# Antibody substitutions at the surface of an eCIS core domain-containing protein

The antibody Fv described here covered a largely helical patch on an eCIS core domain-containing protein from Bacteroidota. Leucines and a cysteine gave the patch a nonpolar center, bordered by lysines and glutamates, with further hydrophobic residues supplied by the N-terminal segment. All structures and binding effects were inferred by computation, not observed in experiments.

Target sequence: MDVKDIRIKEKSLKARIAAWVLGVDNVAFTLGKTIYLHNASKLEFLCDERWVKHELEHVEQFRRHGFLPFVFKYFIETLRKGYYNNKYEVEARQAERR

Starting antibody, numbered sequentially along each chain: VH: QVQLVQSGAEVKKPGASVKVSCKASGYSSNAFIINWVRQATGQGLEWMGWIHLLVGETGYAQKFQGRVTMTRNTSISTAYMELSSLRSEDTAVYYCARLPYIDGSGYFDYWGQGTTVTVSS VL: QSVLTQPPSVSAAPGQKVTISCSGSSSNIGSYGVSWYQQLPGTAPKLLIYDNNKRASGIPDRFSGSKSGTSATLGITGLQTGDEADYYCGTFDYKDEYKFVFGGGTKLTVL

Computed backbone of the complex, before any changes:
Amino acid sequence: MDVKDIRIKEKSLKARIAAWVLGVDNVAFTLGKTIYLHNASKLEFLCDERWVKHELEHVEQFRRHGFLPFVFKYFIETLRKGYYNNKYEVEARQAERR
Amino acid sequence: QVQLVQSGAEVKKPGASVKVSCKASGYSSNAFIINWVRQATGQGLEWMGWIHLLVGETGYAQKFQGRVTMTRNTSISTAYMELSSLRSEDTAVYYCARLPYIDGSGYFDYWGQGTTVTVSS
Amino acid sequence: QSVLTQPPSVSAAPGQKVTISCSGSSSNIGSYGVSWYQQLPGTAPKLLIYDNNKRASGIPDRFSGSKSGTSATLGITGLQTGDEADYYCGTFDYKDEYKFVFGGGTKLTVL
């Protein structure tokens, strides 16, 4: 299926705040169908095949679980396992190779 | 073999629209950017914009903003460029080209064969 | 005019060498890698050089590229009649949010 209605926002305060709050060096933050970038241009992101696939898996997770339920599940998983071992981050890293 | 194959030549009247296709084949995925570049007879290359084949995100040159629409069909690995409100100065060869990844800098490594669009009264 | 300035034409005899310049600014050549394209008569452009000085696959080493400050140069040695073509430089320009810009092109005549 075509991936539809994805939006990409550069120089996002949301992505910077999210990275700071979560204690990660991640310069991308996905909410629903919108991918927020900090310290990376839209073109830099789009030309990185693995990174694009990673964030598109988060878009799919929002679709599968529902927006608010996924935010909550992701938060709880991060508290339990930390960012790197969060199962939703593991799924996104697996999507990079598909 | 990696290649970009474009749709055939078009003849249009002023005020009409044209939609050119660019089919990518031989690639392992659709996670790359297709650019559109045109060239009027005896003139240089003019960049028009880009579309990401998987995500569908676009960026248009300011000159074409409002007249150009780039779309794609990921399932058949095809990008489209539609130019509306055609004028005689839009007569040109239209190329698609792939933009490979390099930290915000790029180059066009594979080009389509070109599609001639003629706009005449 | 083109954001990137190239001489409109150059010529040299077979076996000789030629250079083609591409002058830009800090917002383009000064900030991004330069690529060079060959367009033989009646054909699509073909990549020769990318990232300033790297040859594309299948391009012979008599083609070379370099960049200094806001200028780039394509060098061609051992000229052949088959090198008669139009040559374009290209790069990004941050003034127009990742706009790609081409030079105006240089017609190479092999006499």
């Amino acid at each position: 299926m075509d991936v539809k209605d994805i939006r990409i926002k550069e120089k996002s305060l949301k992505a910077r705040i999210a990275a700071w709050v979560l204690g990660v060096d991640n310069v991308a933050f996905t909410l629903g169908k919108t991918i927020y970038l900090h310290n990376a241009s839209k073109l830099e992101f789009l030309c990185d095949e693995r990174w694009v696939k990673h964030e598109l898996e988060h878009v799919e997770q929002f679709r599968r679980h529902g927006f608010l339920p996924f935010v909550f599940k992701y938060f709880i998983e991060t508290l339990r396992k930390g960012y790197y071992n969060n199962k939703y981050e593991v799924e996104a890293r697996q999507a990079e190779r598909r | 073999q990696v290649q970009l194959v474009q749709s055939g030549a078009e003849v249009k009247k002023p005020g009409a629209s044209v939609k050119v296709s660019c089919k990518a084949s031989g690639y392992s995925s659709n996670a790359f950017i297709i650019n559109w570049v045109r060239q009027a007879t005896g003139q240089g290359l003019e960049w028009m914009g880009w579309i990401h084949l998987l995500v569908g995100e676009t960026g248009y040159a300011q000159k074409f903003q409002g007249r150009v629409t780039m779309t794609r069909n990921t399932s058949i690995s095809t990008a489209y460029m539609e130019l509306s409100s055609l004028r005689s100065e839009d007569t040109a060869v239209y190329y698609c080209a792939r933009l490979p990844y390099i930290d915000g800098s790029g180059y066009f490594d594979y080009w389509g064969q070109g599609t001639t669009v003629t706009v005449s009264s | 005019q083109s954001v990137l300035t190239q001489p409109p034409s150059v010529s040299a005899a077979p076996g000789q060498k030629v250079t083609i310049s591409c002058s830009g600014s800090s917002s383009n050549i000064g900030s991004y890698g330069v690529s060079w394209y060959q367009q033989l008569p009646g054909t699509a452009p073909k990549l020769l050089i990318y990232d300033n000085n790297k040859r594309a696959s299948g391009i012979p080493d008599r083609f070379s590229g370099s960049k200094s400050g806001t200028s780039a140069t394509l060098g061609i040695t051992g000229l052949q009649t088959g090198d008669e073509a139009d040559y374009y430089c290209g790069t990004f320009d941050y003034k127009d949010e990742y706009k790609f810009v081409f030079g105006g092109g240089t017609k190479l005549t092999v006499l």

In the starting model, heavy-chain Ile33, Trp50, His52, Val55 and Glu57 gathered around target Leu46, and Glu57 also formed a salt bridge with target Lys42. Heavy-chain Tyr101 lay against target Glu44 and Cys47, heavy-chain Ser29 hydrogen-bonded to target Glu49, and light-chain Phe92 rested on target Leu43. Each step altered the parent sequence, meaning the best design up to that point, and was judged against it.

## Step 1: Heavy-chain I33T

The I33T substitution in CDR-H1 made the modelled interaction stronger. Threonine kept isoleucine's contacts with target Leu46 and Cys47. Nearby, heavy-chain Leu99 reached Cys47, and heavy-chain Tyr101 gained a backbone-to-backbone hydrogen bond with it. Heavy-chain Ala31 lost its packing against target Glu49, as did Val55 against target Ile6 and Leu46. The smaller side chain may have let CDR-H3 settle closer to the target. I33T was carried forward.

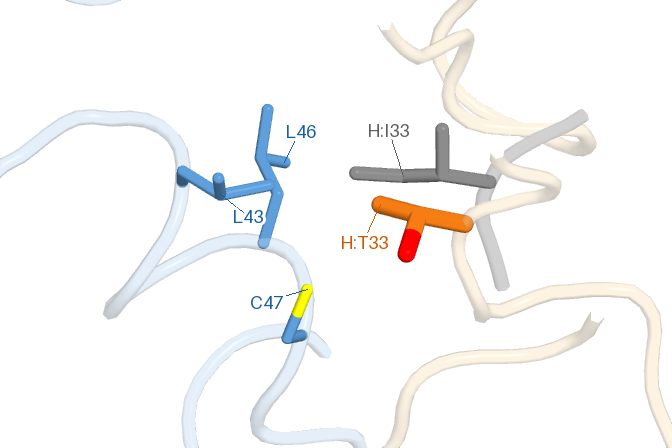
Heavy-chain I33T, with the old side chain in gray, the new one in orange and target Leu43, Leu46 and Cys47 in blue. The close-ups each come from a single predicted structure, whose polar contacts are dashed; the discussion ignores those that don't recur across predictions.

## Step 2: Light-chain G33S+Y94I

Combining G33S in CDR-L1 with Y94I in CDR-L3 produced a large predicted loss. Neither original residue had touched the target consistently, yet the variant could not be positioned reliably. Direct contacts did not explain the result, and the pair was dropped.

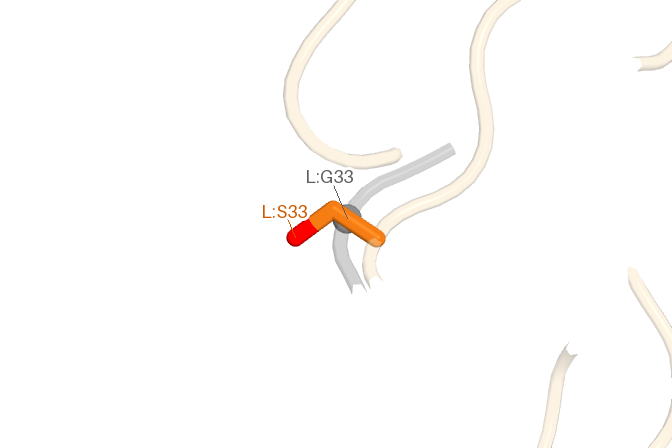
Light-chain G33S, with no target residue near enough to be drawn.

## Step 3: Heavy-chain P100E

With P100E in CDR-H3, the modelled interaction became much weaker. Proline had only grazed target Cys47, whereas glutamate placed a negative charge near target Glu49. Repulsion probably outweighed the new packing of heavy-chain Leu99 against target Leu43 and a new hydrogen bond from light-chain Tyr98 to target Glu44. The parent sequence kept proline.

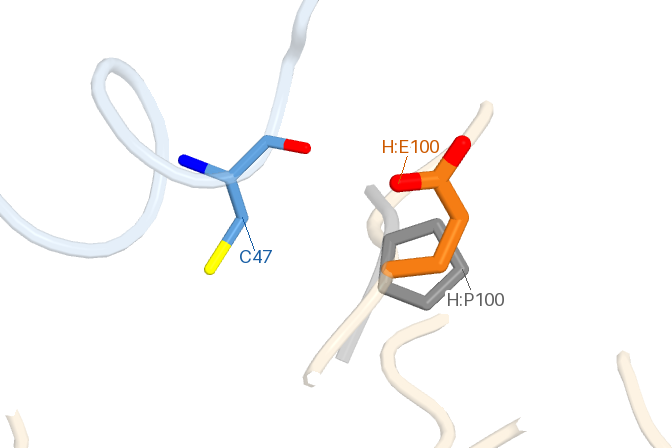
Heavy-chain P100E beside target Cys47.

## Step 4: Heavy-chain Y101H

Y101H, also in CDR-H3, gave a large predicted loss. Tyrosine had covered target Glu44 and Cys47 while bonding to the Cys47 backbone; with histidine, no dependable binding arrangement emerged. A smaller, more polar ring may have offered too little packing surface. Tyrosine stayed.

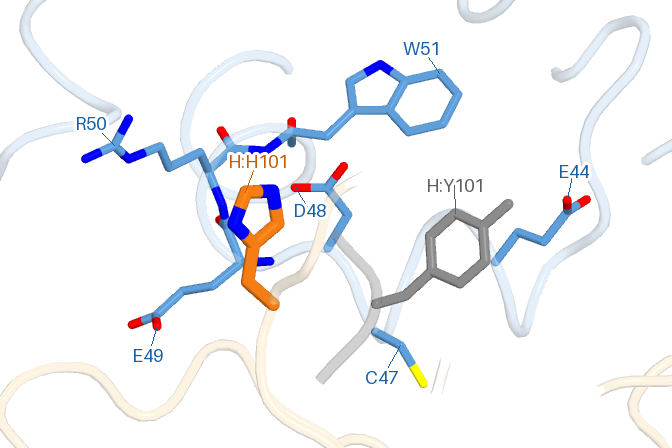
Heavy-chain Y101H, overlaid on the parent pose, near target Glu44, Cys47, Asp48 and Glu49.

## Step 5: Heavy-chain Y101A + light-chain F92L

Heavy-chain Y101A with light-chain F92L weakened the modelled interaction sharply. The pair removed the aromatic rings lying against target Glu44 and Cys47 and against target Leu43, respectively, and left the antibody's placement uncertain. Lost packing was a plausible cause, although the damage could not be apportioned. Neither substitution was kept.

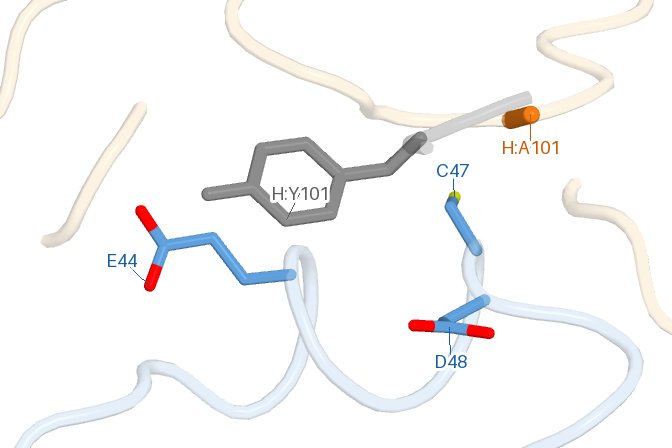
Heavy-chain Y101A with target Glu44, Cys47 and Asp48.

## Step 6: Heavy-chain H52V+L99V

A large predicted loss followed H52V+L99V. His52 in CDR-H2 had contacted target Leu46, and Leu99 in CDR-H3 had contacted target Cys47. Valine may have been too short at either site, but the model was too uncertain to show this. The parent sequence stood.

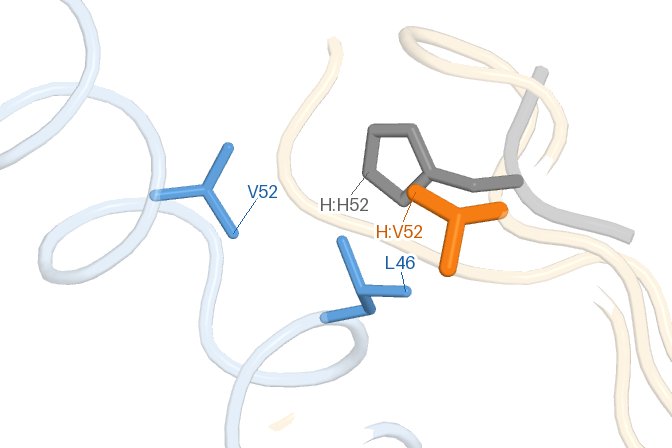
Heavy-chain H52V, superimposed on the parent pose, with target Leu46 and Val52.

## Step 7: Heavy-chain Y101S

Y101S made the modelled interaction far weaker and was discarded. Serine retained a hydroxyl but lacked the ring that had spanned target Glu44 and Cys47, and no trustworthy complex resulted. Histidine, alanine and serine can all form backbone hydrogen bonds, so the tyrosine side chain probably helped hold the backbone in place.

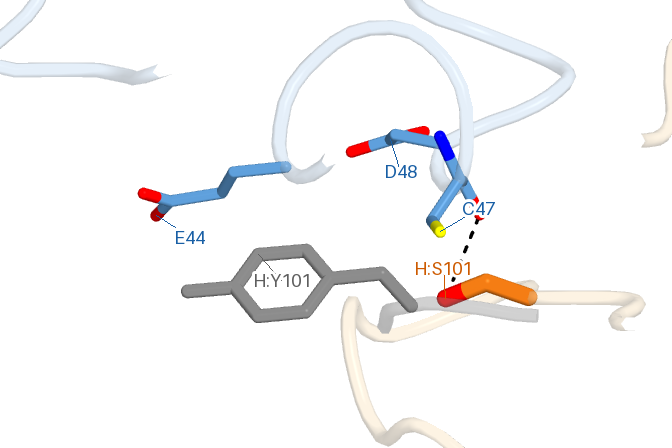
Heavy-chain Y101S with target Glu44, Cys47 and Asp48.

## Step 8: Heavy-chain H52I + light-chain F92I

Pairing heavy-chain H52I with light-chain F92I brought a large predicted loss. Flat rings had met target Leu46 and Leu43, respectively; with branched aliphatic replacements, the binding geometry was unresolved. Hydrophobicity alone seemed insufficient at one or both sites, and both rings were retained.

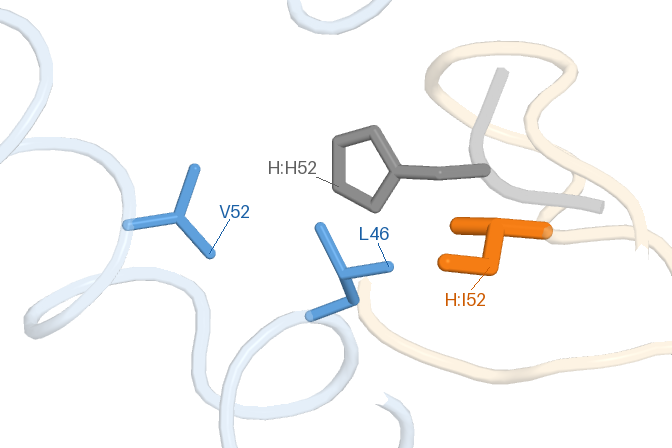
Heavy-chain H52I beside target Leu46 and Val52.

## Step 9: Heavy-chain A31V+L54S

The modelled interaction was much weaker after A31V+L54S. In the parent model, Ala31 lay against target Lys53 and Leu54 against target Val3, but the variant had no reliable placement. Crowding at position 31 or lost nonpolar surface at position 54 could have been responsible. The pair was set aside.

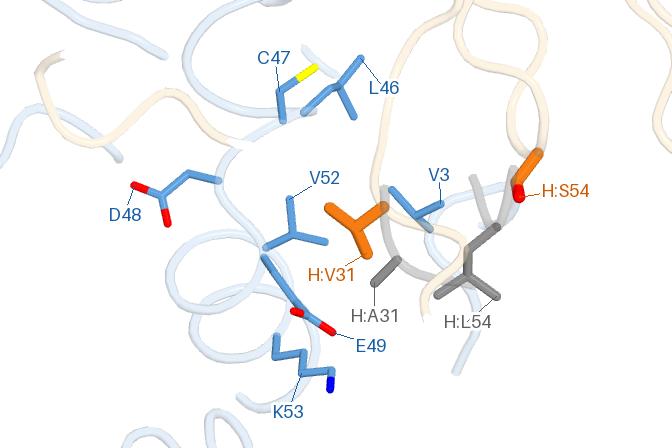
Heavy-chain A31V+L54S with target residues including Val3, Glu49, Val52 and Lys53.

## Step 10: Heavy-chain L54V

L54V in CDR-H2 resulted in a predicted loss. The shorter valine gave up leucine's packing against target Val3 and only brushed target Leu56. Neighboring heavy-chain Val55 regained target Ile6 and Leu46, apparently without making up the difference. Reach seemed to matter here, and leucine remained.

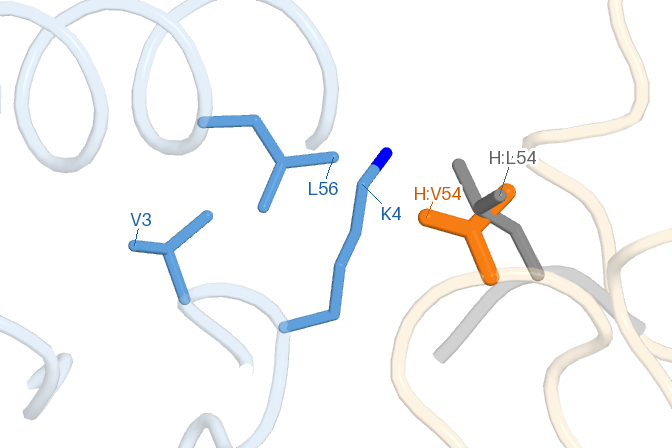
Heavy-chain L54V with target Val3, Lys4 and Leu56.

## Step 11: Heavy-chain H52Y

H52Y greatly weakened the modelled interaction. Histidine had fitted against target Leu46, whereas the tyrosine variant could not be placed with confidence. Alongside the valine and isoleucine variants, which carried other substitutions, this suggested a preference for histidine's compact, polar ring. His52 was preserved.

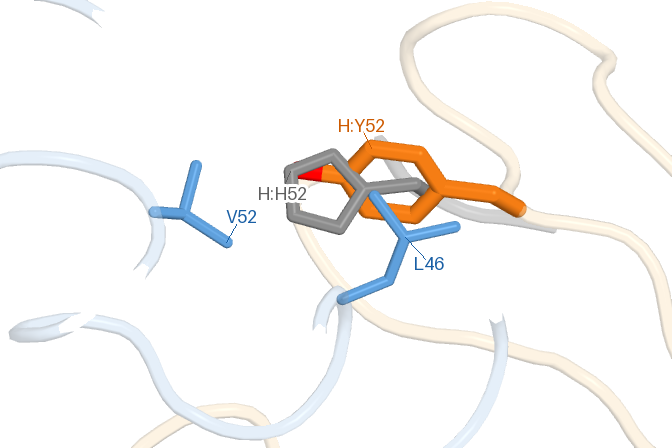
Heavy-chain H52Y beside target Leu46 and Val52.

## Step 12: Heavy-chain S29R+L99H

S29R+L99H led to a large predicted loss. Ser29 had hydrogen-bonded to target Glu49, and Leu99 had rested on target Cys47. Although arginine can pair with glutamate, no credible arrangement was obtained. Arginine's length or histidine's polarity may have interfered, and neither was adopted.

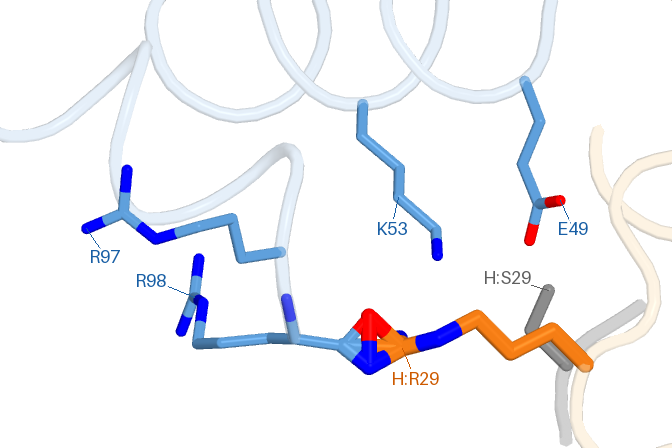
Heavy-chain S29R with target Glu49, Lys53, Arg97 and Arg98.

## Step 13: Heavy-chain S29Y+T33I

With S29Y+T33I, the modelled interaction grew far weaker. A bulky ring replaced the serine bonded to target Glu49, isoleucine returned to the position facing target Leu46 and Cys47, and the pose became uncertain. Reversing step 1 probably contributed, but tyrosine's effect was not isolated. The parent sequence was unchanged.

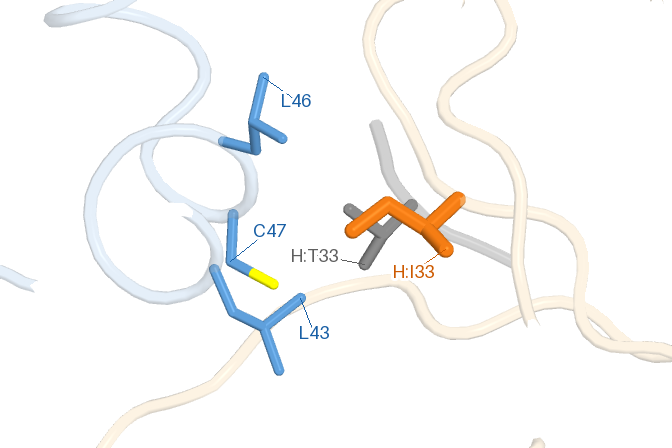
Heavy-chain T33I with target Leu43, Leu46 and Cys47.

## Step 14: Heavy-chain V55L

V55L in CDR-H2 yielded a predicted gain. Valine had made only glancing contact with target Val3, Ile8 and Leu46. Leucine packed against Val3, while heavy-chain Glu57 gained contact with Ile8. The extra length probably helped the loop meet the hydrophobic N-terminal segment. V55L joined the parent sequence.

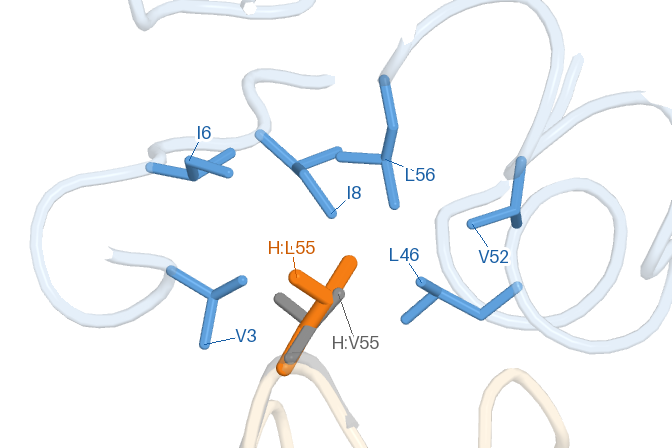
Heavy-chain V55L among target Val3, Ile6, Ile8, Leu46, Val52 and Leu56.

## Step 15: Heavy-chain P100I + light-chain Y98V

Heavy-chain P100I with light-chain Y98V strengthened the modelled interaction. Ile100 grazed target Cys47 as proline had, and Val98 preserved tyrosine's packing against target Ser41 and Glu44. The new contact lay elsewhere, between heavy-chain framework Trp47 and target Leu43, suggesting a small shift in how the antibody sat. Neither substitution could be credited alone, and both were kept.

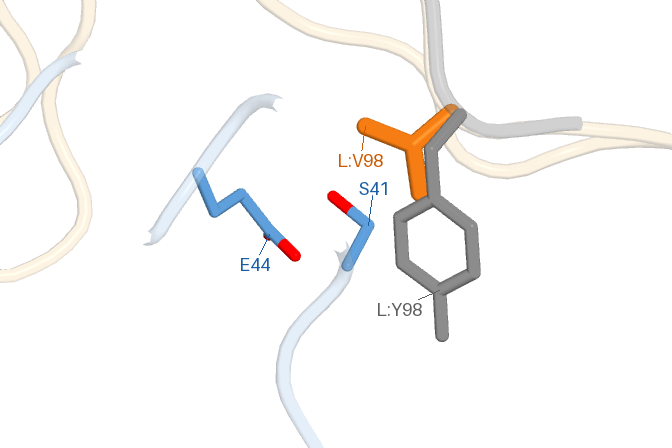
Light-chain Y98V beside target Ser41 and Glu44.

## Heavy-chain I33T+V55L+P100I with light-chain Y98V

The best design combined heavy-chain I33T+V55L+P100I with light-chain Y98V. It showed a large predicted gain over the starting antibody, and its interface was modelled with moderate confidence.

Final sequence: VH: QVQLVQSGAEVKKPGASVKVSCKASGYSSNAFTINWVRQATGQGLEWMGWIHLLLGETGYAQKFQGRVTMTRNTSISTAYMELSSLRSEDTAVYYCARLIYIDGSGYFDYWGQGTTVTVSS VL: QSVLTQPPSVSAAPGQKVTISCSGSSSNIGSYGVSWYQQLPGTAPKLLIYDNNKRASGIPDRFSGSKSGTSATLGITGLQTGDEADYYCGTFDYKDEVKFVFGGGTKLTVL

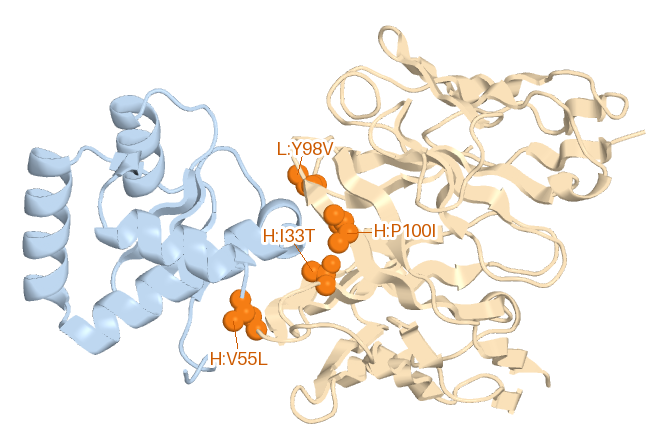
The final complex, with the target in pale blue, the antibody in pale orange and side chains that differ from the start as orange spheres.

## What the predictions favored

The predictions favored close packing around target Leu43, Leu46 and Cys47. On the heavy chain, this meant a small threonine at position 33, histidine at 52 and tyrosine at 101, which in the final model hydrogen-bonded to target Glu44 and the Cys47 backbone. Heavy-chain Trp47, Trp50 and Leu99 and light-chain Phe92 completed this center, although none was tested alone.

Toward target Val3, the models preferred leucine over the shorter valine at heavy-chain positions 54 and 55. The charged rim was met by heavy-chain Ser29 at target Glu49, heavy-chain Glu57 at target Lys42 and light-chain Tyr32 at target Glu44. Aliphatic residues at heavy-chain 100 and light-chain 98 were favored as a pair.

The predictions argued against shrinking heavy-chain Tyr101, enlarging His52 or placing a negative charge at heavy-chain 100 near target Glu49. Paired substitutions that enlarged heavy-chain Ser29 or removed the ring of light-chain Phe92 also fared poorly, and light-chain G33S+Y94I warned against assuming that residues without steady target contacts could be changed freely.